# A nanobody against bacterial 2-amino-4-hydroxy-6-hydroxymethyldihydropteridine diphosphokinase

Target sequence: MIFIGLGSSVGDAQAYFDQAQKLLKISSIEVLQQSKPLRNPPQGGVAKNEFTNAVWEIAFPETKWEKINWILLPKWRREKLKALKLLKILQSCENVCARSREKRWDDRTLDLDILMFHAIRINSHHLTIPHPLIPERNFVLLPWQELVDKNFEIPKFGKISDLIQRLND

Starting nanobody, numbered sequentially rather than by an antibody scheme: EVQLVESGGGLVQPGGSLRLSCAASDYISRLKATGWYRQAPGKGREFVAAIRNSGIIYYADSVKGRFTISRDNSKNTVYLQMNSLRAEDTAVYYCAATYGGSGGFDYWGQGTQVTVSS

Computed backbone of the complex, before any changes:
Amino acid sequence: MIFIGLGSSVGDAQAYFDQAQKLLKISSIEVLQQSKPLRNPPQGGVAKNEFTNAVWEIAFPETKWEKINWILLPKWRREKLKALKLLKILQSCENVCARSREKRWDDRTLDLDILMFHAIRINSHHLTIPHPLIPERNFVLLPWQELVDKNFEIPKFGKISDLIQRLND
Amino acid sequence: EVQLVESGGGLVQPGGSLRLSCAASDYISRLKATGWYRQAPGKGREFVAAIRNSGIIYYADSVKGRFTISRDNSKNTVYLQMNSLRAEDTAVYYCAATYGGSGGFDYWGQGTQVTVSS
């Protein structure tokens, strides 16, 4: 199971999410499930815009080229390579959305984060999976809970229901 | 979580230059964005500049053409080169960082004083 987090602080957030889905489909990424958008007050003390968040489950199958060229790699290594490719695709989607707007910091159009990539753990200079702020963010956990059962286990962090409970305590 | 430490502030004459540095305790390549804010006495914190991990850069209109944000991933350091300094640039300058998704900056340094005075 692969989950990504979405956020948008300007314009019609759903329009940017729809654009992201189109761009992901070009890269052979299928969106399997979408949470309802969650609107949030500005975060971080100085932000001026309301922020909208969602969580998507996606599929990102290996291409024919990858199956051939990775045939000798163990599953965990193939998954790490796919996760790094996903990161680059998500960054490209963010850049496309940023180009279509007036460039002010408070006009950020789209943030895309890898929350979870199967059961793998990555801790590199460019990427941490599972996403390190999952246990601290209601605007991630609440949309995510719509897509999974209450006993769903997030690698490293445990049950999603327990994480939500701890934030409410 | 990332800790941020600013340095390079000081006293400078109008028209002078300063270079601020922000050292991060985590890889800045993991951060969605890093940036600079400033706070003059009796005023709120205002945006100065930001750089995304993708390389997209943002400036406040008041500093465009005079200030340059940059980063060095190998040193985990973000810089603010401030040229043609004016009295209105006098403030405490704060480094800020975010992992993204929050609508704002999640982490802040303690600030460094910049004073532009004759």

All structures and binding outcomes here are computational predictions, and none comes from an assay.

## The CDRs around the target's acidic patch and Trp105

The first variant changes Arg52 to Tyr in CDR2 and Ser102 to Gly in CDR3, and predicted binding is lower than for the starting design. Arg52 forms salt bridges with the target's Glu94 and Asp111, while Ser102 only grazes the surface. Losing that charge pairing may matter, but the variant cannot be placed reliably on the target, so the cause stays open. The starting design remains the current lead.

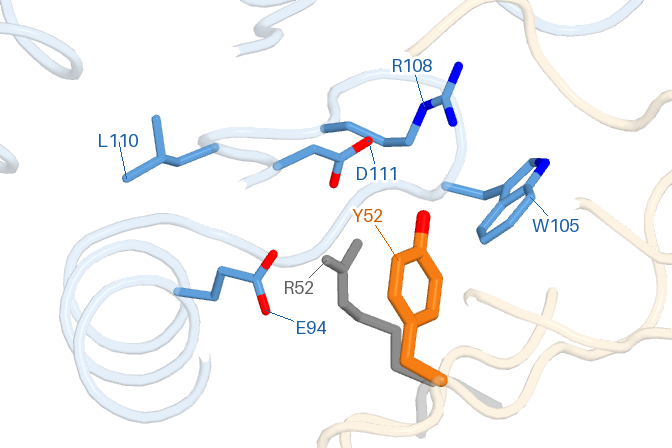
Arg52 to Tyr, with the old side chain in gray, the new one in orange, and target residues including Glu94, Arg108 and Asp111 in blue. Only one of the repeated predictions is pictured each time, with dashes for its possible hydrogen bonds; the discussion ignores those that don't recur across predictions.

Engineered into CDR3, Gly101 to Gln and Phe105 to Trp tighten modelled binding. Gln101 keeps the backbone hydrogen bonds to the target's Asn53 and Asp111 and adds bonds to its Gly5 and Asp113. The binder's new Trp105 lies against the target's own Trp105, as the phenylalanine does, but offers a broader ring. Either mutation could be responsible, and both enter the current lead.

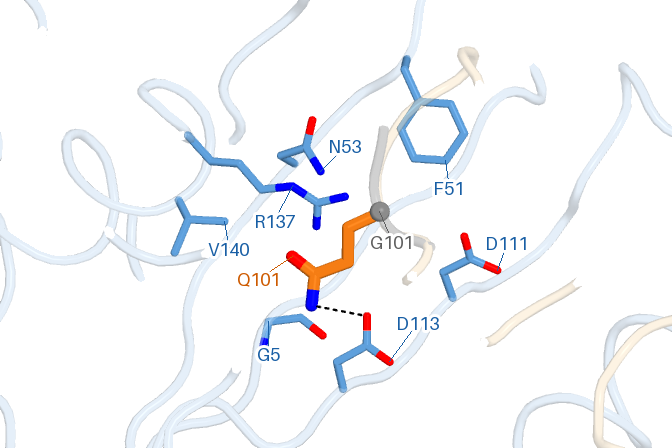
Gly101 to Gln, with the target's Gly5, Asn53, Asp111 and Asp113.

The variant with Ala33 to Tyr in CDR1 and Gln101 back to Gly behaves as an improved binder in the prediction. Alanine reaches only the target's Trp105, whereas tyrosine also meets its Arg108 and hydrogen-bonds to its Asp111. Gly101 gives up the glutamine's contacts but holds the backbone bonds, so the tyrosine plausibly more than covers the loss. This becomes the current lead, carrying Tyr33 and Trp105.

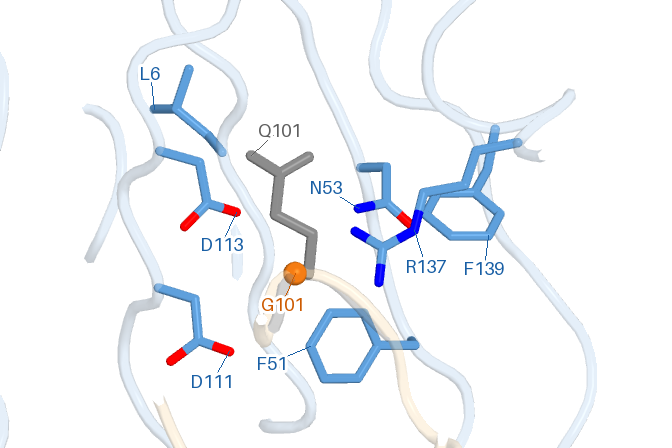
Gln101 to Gly, with the target's Asn53, Asp111 and Asp113.

## CDR1 and the middle of CDR3

For Tyr33 to Lys with Ser102 to Met, the computed outcome against the current lead is a large loss. Lys33 makes salt bridges to the target's Asp107 and Asp111 but gives up the ring's packing. Met102 touches the target's Gly5, where serine touches its Phe139. Charge may be a poor substitute for aromatic surface, or methionine may be too bulky here.

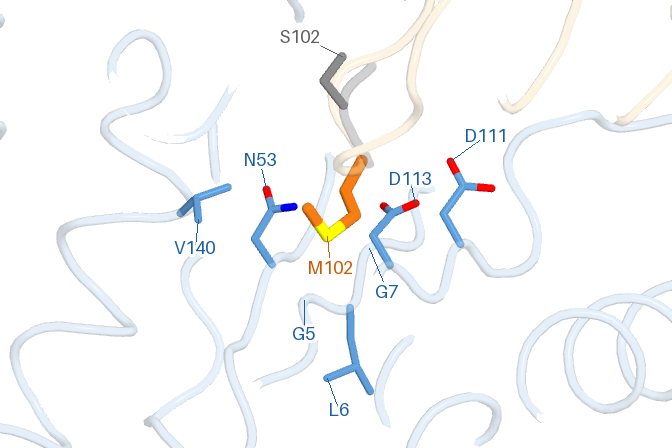
Ser102 to Met, with the target's Gly5, Leu6 and Gly7.

A variant with Arg30 to Leu in CDR1 and Ser102 to Gly is predicted to bind about as strongly as the current lead, which stays. Arginine's hydrogen bonds to the target's Asn123 and Ser124 give way to leucine packing along its His125, His126 and Leu127, perhaps an even trade. Gly102 merely brushes the target's Phe139.

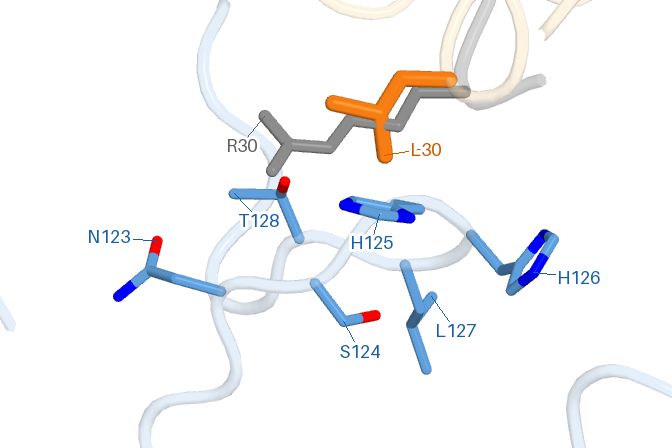
Arg30 to Leu, beside the target's Asn123 through Thr128.

If Lys32 to Phe and Tyr33 to Arg are made in CDR1, the nanobody is expected to bind far worse. Phe32 rests against the target's Arg108 but cannot replace lysine's salt bridges to Glu94 and Asp113. Arg33 still touches the target's Trp105, yet brings a positive charge close to that same Arg108. Both changes look electrostatically unfavorable.

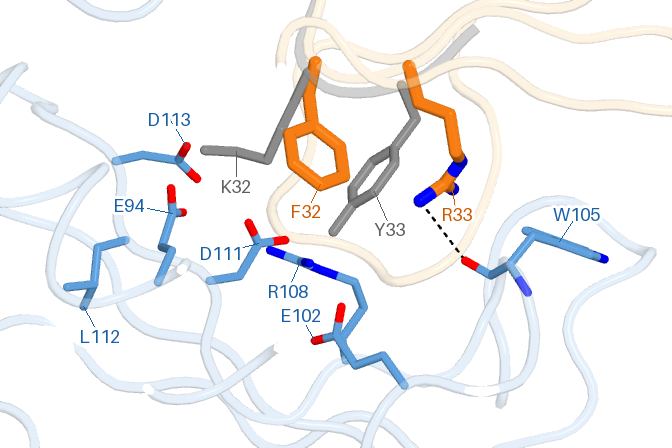
Lys32 to Phe and Tyr33 to Arg, with the target's Glu94, Trp105, Arg108 and Asp113.

## CDR3 along the target's loops

With Asp106 to Val and Tyr107 to Phe at the end of CDR3, predicted binding is much lower. Valine cannot keep the aspartate's salt bridge to the target's Arg137 and scarcely reaches its Leu133. Tyr107 only skims that leucine, and Phe107 makes no consistent contact, so the lost salt bridge is the likelier cause.

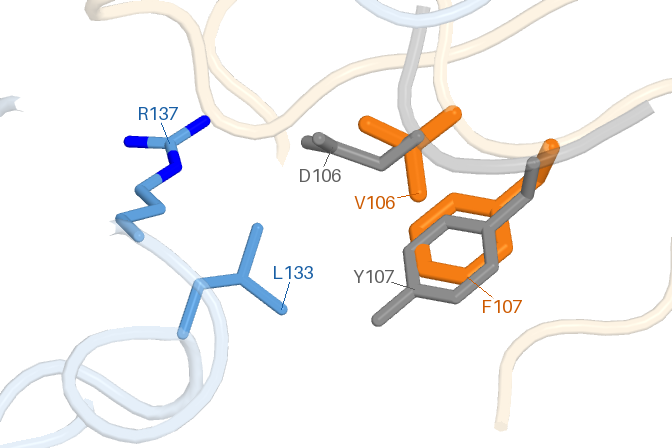
Asp106 to Val and Tyr107 to Phe, with the target's Leu133 and Arg137.

Introduced into the current lead, Tyr33 to Ala and the CDR3 mutation Gly103 to Asn loosen modelled binding. Where Gly103 bonds through its backbone to the target's Arg108, Asn103 bonds to the target backbone at Pro41 and Gln43 and packs nearby. Ala33, however, retains only the contact with the target's Trp105. Removing the tyrosine probably costs more than the asparagine returns.

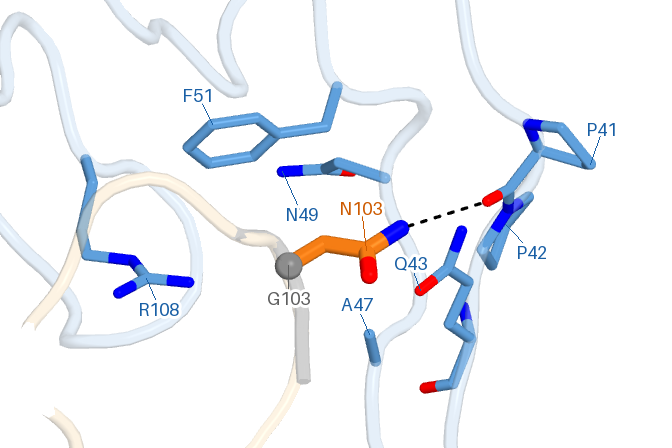
Gly103 to Asn, with the target's Pro41, Pro42, Gln43 and Phe51.

The CDR3 variant combining Ser102 to Gly and Gly104 to Asp is computed to be an improved binder. Gly104 hardly meets the target, but Asp104 settles against its Pro42 and Gln43 and hydrogen-bonds to the backbone of Gln43 and Gly44. A carboxylate suits the exposed amides of a loop. Since Gly102 makes only glancing contacts, the aspartate is the likelier contributor, though it is never tested alone. Both join the current lead.

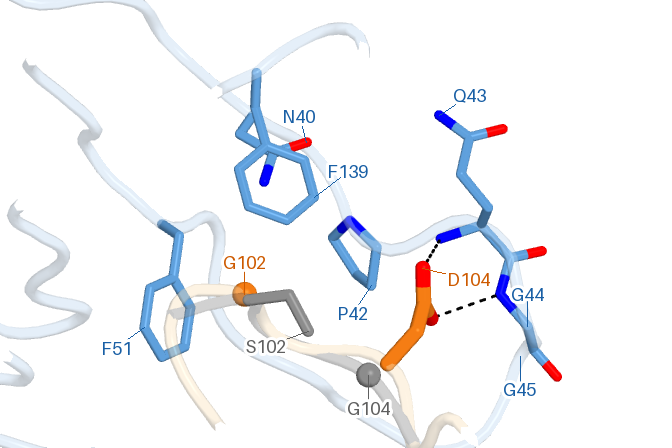
Ser102 to Gly and Gly104 to Asp, with the target's Pro42, Gln43, Gly44 and Phe139.

For Gly100 to Arg with Gly101 to Asp, also in CDR3, the predicted outcome is a large loss. The glycines' backbone bonds to the target's Arg137, Asn53 and Asp111 disappear. Arg100 pairs with the target's Asp113 and Asp101 with its Arg108, but Asp101 also sits near the like-charged Asp111. The new salt bridges apparently cannot replace a close main-chain fit.

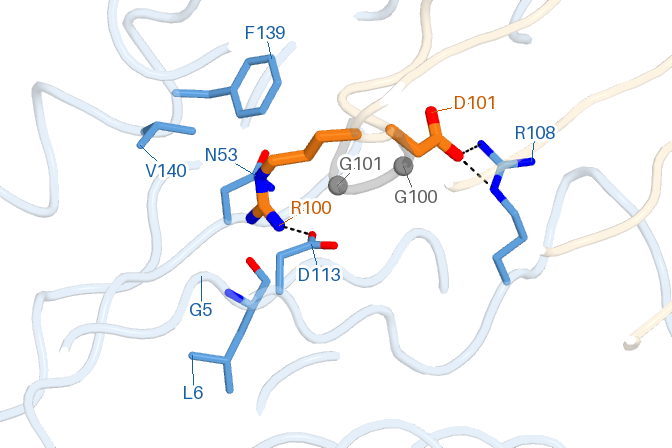
Gly100 to Arg and Gly101 to Asp, with the target's Asn53, Arg108, Asp113 and Phe139.

## CDR2 and the neighboring loops

The variant with Arg52 to Asn and Gly103 to Ser is expected to bind about as strongly as the current lead. Asn52 loses the salt bridges to the target's Glu94 and Asp111. Ser103 goes beyond glycine's faint contacts, fitting against the target's Pro42 and Phe51 and bonding to its Asn49 backbone. The effects may cancel, or both may be small, and neither mutation is kept.

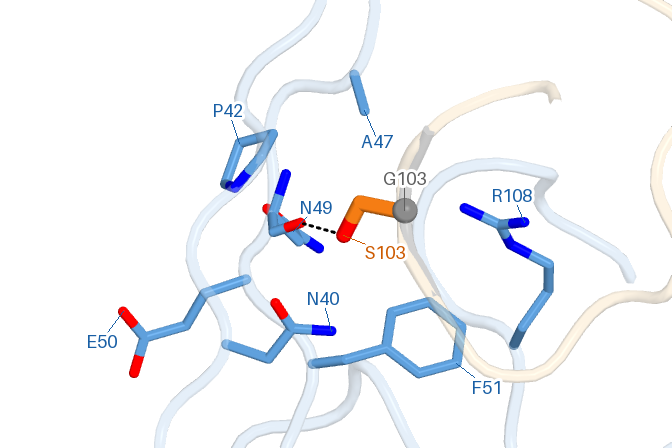
Gly103 to Ser, with the target's Pro42, Asn49 and Phe51.

If Lys32 to Ala and Gly101 to Asn are made, the nanobody is predicted to bind worse. Alanine forfeits the salt bridges to the target's Glu94 and Asp113, and Asn101 shifts a backbone bond from the target's Asp111 to Asp113. The binder's Arg52 picks up a bridge to Asp113, seemingly without making up the difference.

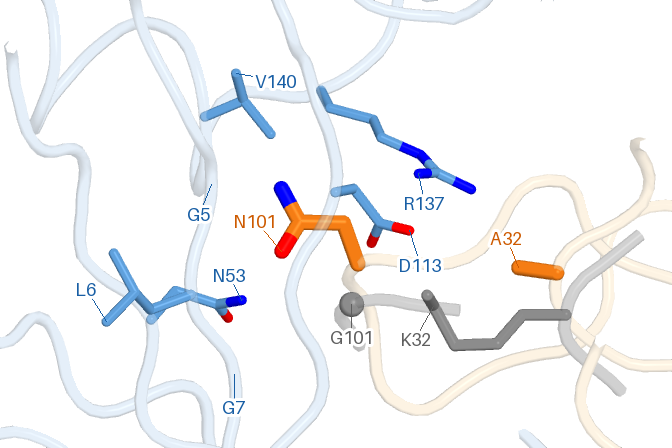
Lys32 to Ala and Gly101 to Asn, with the target's Gly5, Asn53 and Asp113.

With Ser54 to Ala and Tyr58 to Arg in CDR2, computed binding is lower. Ala54 lacks the hydroxyl that bonds to the target's Asn95. Arg58 still touches the target's Trp105 and adds a bond to its Glu102 backbone, but that tryptophan loses its packing with the binder's Tyr33 and its hydrogen bond to framework Tyr37. Either disturbance could explain the drop.

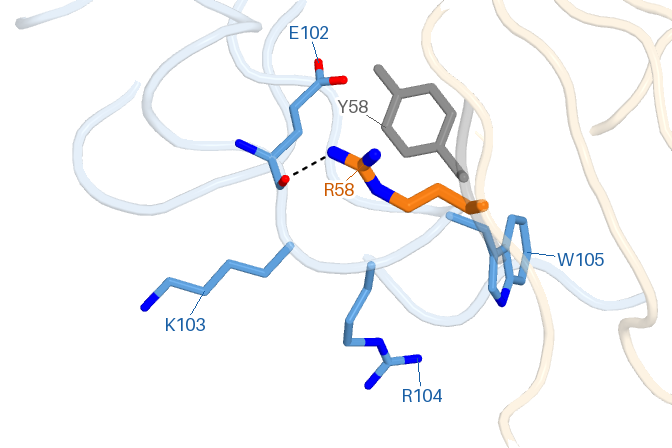
Tyr58 to Arg, beside the target's Glu102 through Trp105.

Built into the current lead, Arg30 to Ser and Gly102 to Phe sharply loosen predicted binding. Ser30 trades arginine's hydrogen bonds to the target's Asn123, Ser124 and Thr128 for a main-chain bond to His125. Phe102 packs widely where glycine hardly touches, including the target's Gly7 and Phe51, but neighboring Gly101 loses its bond to the target's Asn53. The ring may be displacing the loop.

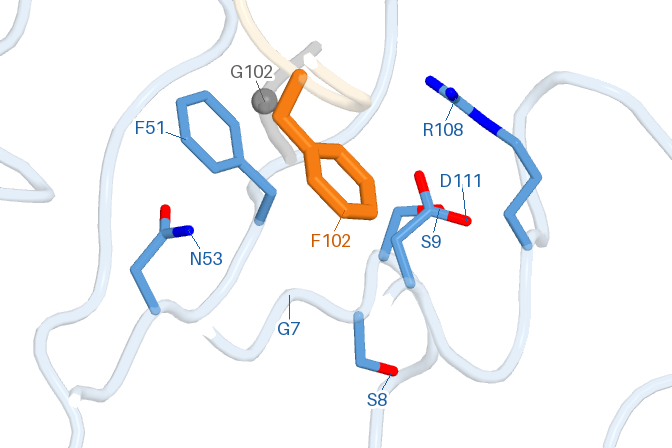
Gly102 to Phe, with the target's Gly7, Ser8, Ser9 and Phe51.

The variant with Arg52 to Tyr and Gly102 to Asn is modelled as equivalent to the current lead, which is retained. Tyr52 loses the salt bridges but still lies against the target's Glu94 and hydrogen-bonds to it. Asn102 gains a backbone bond to the target's Arg108 and contact with its Phe139. Tyrosine at 52 thus appears tolerable in this setting, despite the first variant's result.

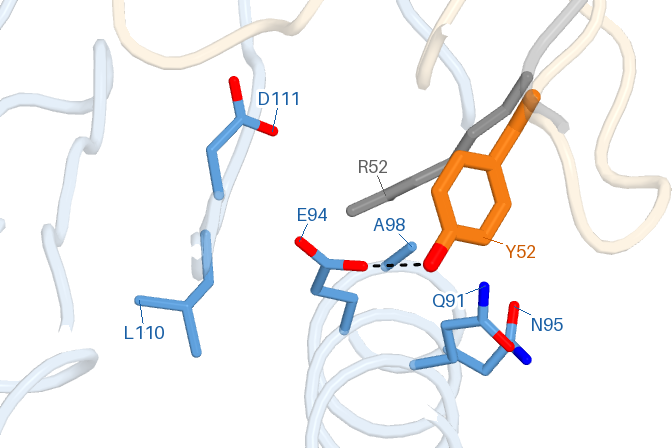
Arg52 to Tyr, with the target's Glu94, Asn95 and Asp111.

For Arg52 to Gly with Gly101 to Ser, the predicted outcome is a loss. Ser101 preserves the backbone bonds and adds a hydrogen bond to the target's Asp113. Gly52 makes no lasting contact, and the binder's Lys32 and Tyr33 both stop packing against the target's Asp111. Removing the side chain entirely may leave these neighbors unsupported, though the serine could also contribute.

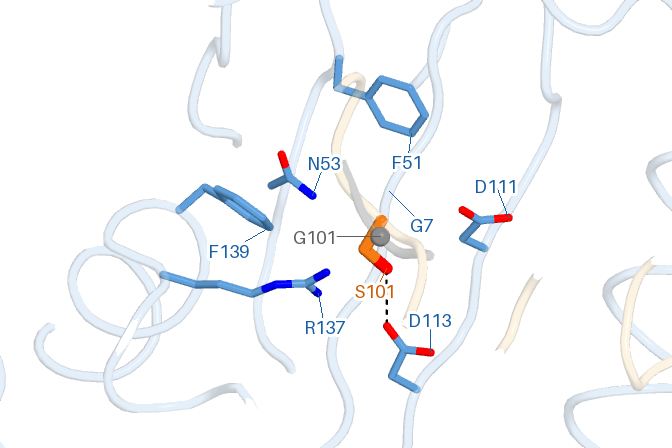
Gly101 to Ser, with the target's Asn53, Asp111 and Asp113.

## The whole interface

The best design carries Ala33 to Tyr, Ser102 to Gly, Gly104 to Asp and Phe105 to Trp. It is predicted to bind far better than the starting nanobody, with a confidently modelled interface.

Final sequence: EVQLVESGGGLVQPGGSLRLSCAASDYISRLKYTGWYRQAPGKGREFVAAIRNSGIIYYADSVKGRFTISRDNSKNTVYLQMNSLRAEDTAVYYCAATYGGGGDWDYWGQGTQVTVSS

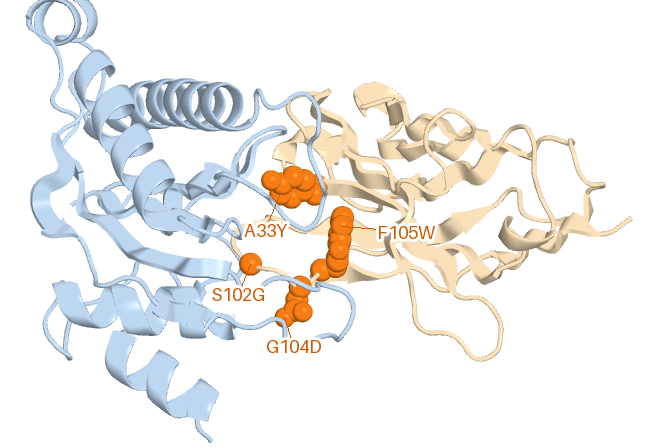
The final complex, with the target in pale blue, the binder in pale orange and the side chains that differ from the start as orange spheres.

The predictions favor a binder that meets the target's acidic patch of Glu94, Asp111 and Asp113 with a positive Lys32 and a hydrogen-bonding Tyr33. They also favor aromatic rings around the target's Trp105, supplied by the binder's Tyr33, Tyr37, Phe47, Tyr58 and Trp105. In CDR3, the preferred arrangement has glycines at 100 to 102, likely letting the main chain approach closely, then Asp104 for the backbone of the target's Gln43 and Gly44, and Asp106 for its Arg137.

Binder positions 30 and 52 appear more forgiving: Leu30, Asn52 and Tyr52 each occur in a variant that holds level, though Ser30 and Gly52 occur only in losses. Glutamine at 101 and asparagine at 102 can also be accommodated.

The predictions disfavor variants that remove Lys32 or Asp106, put a positive charge at 33, charge positions 100 and 101, place a large hydrophobic residue at 102, or replace Ser54 and Tyr58 together. Because the mutations come in pairs, each single-residue preference is an inference. Across these variants, added contacts often fail to improve predicted binding when established ones are given up.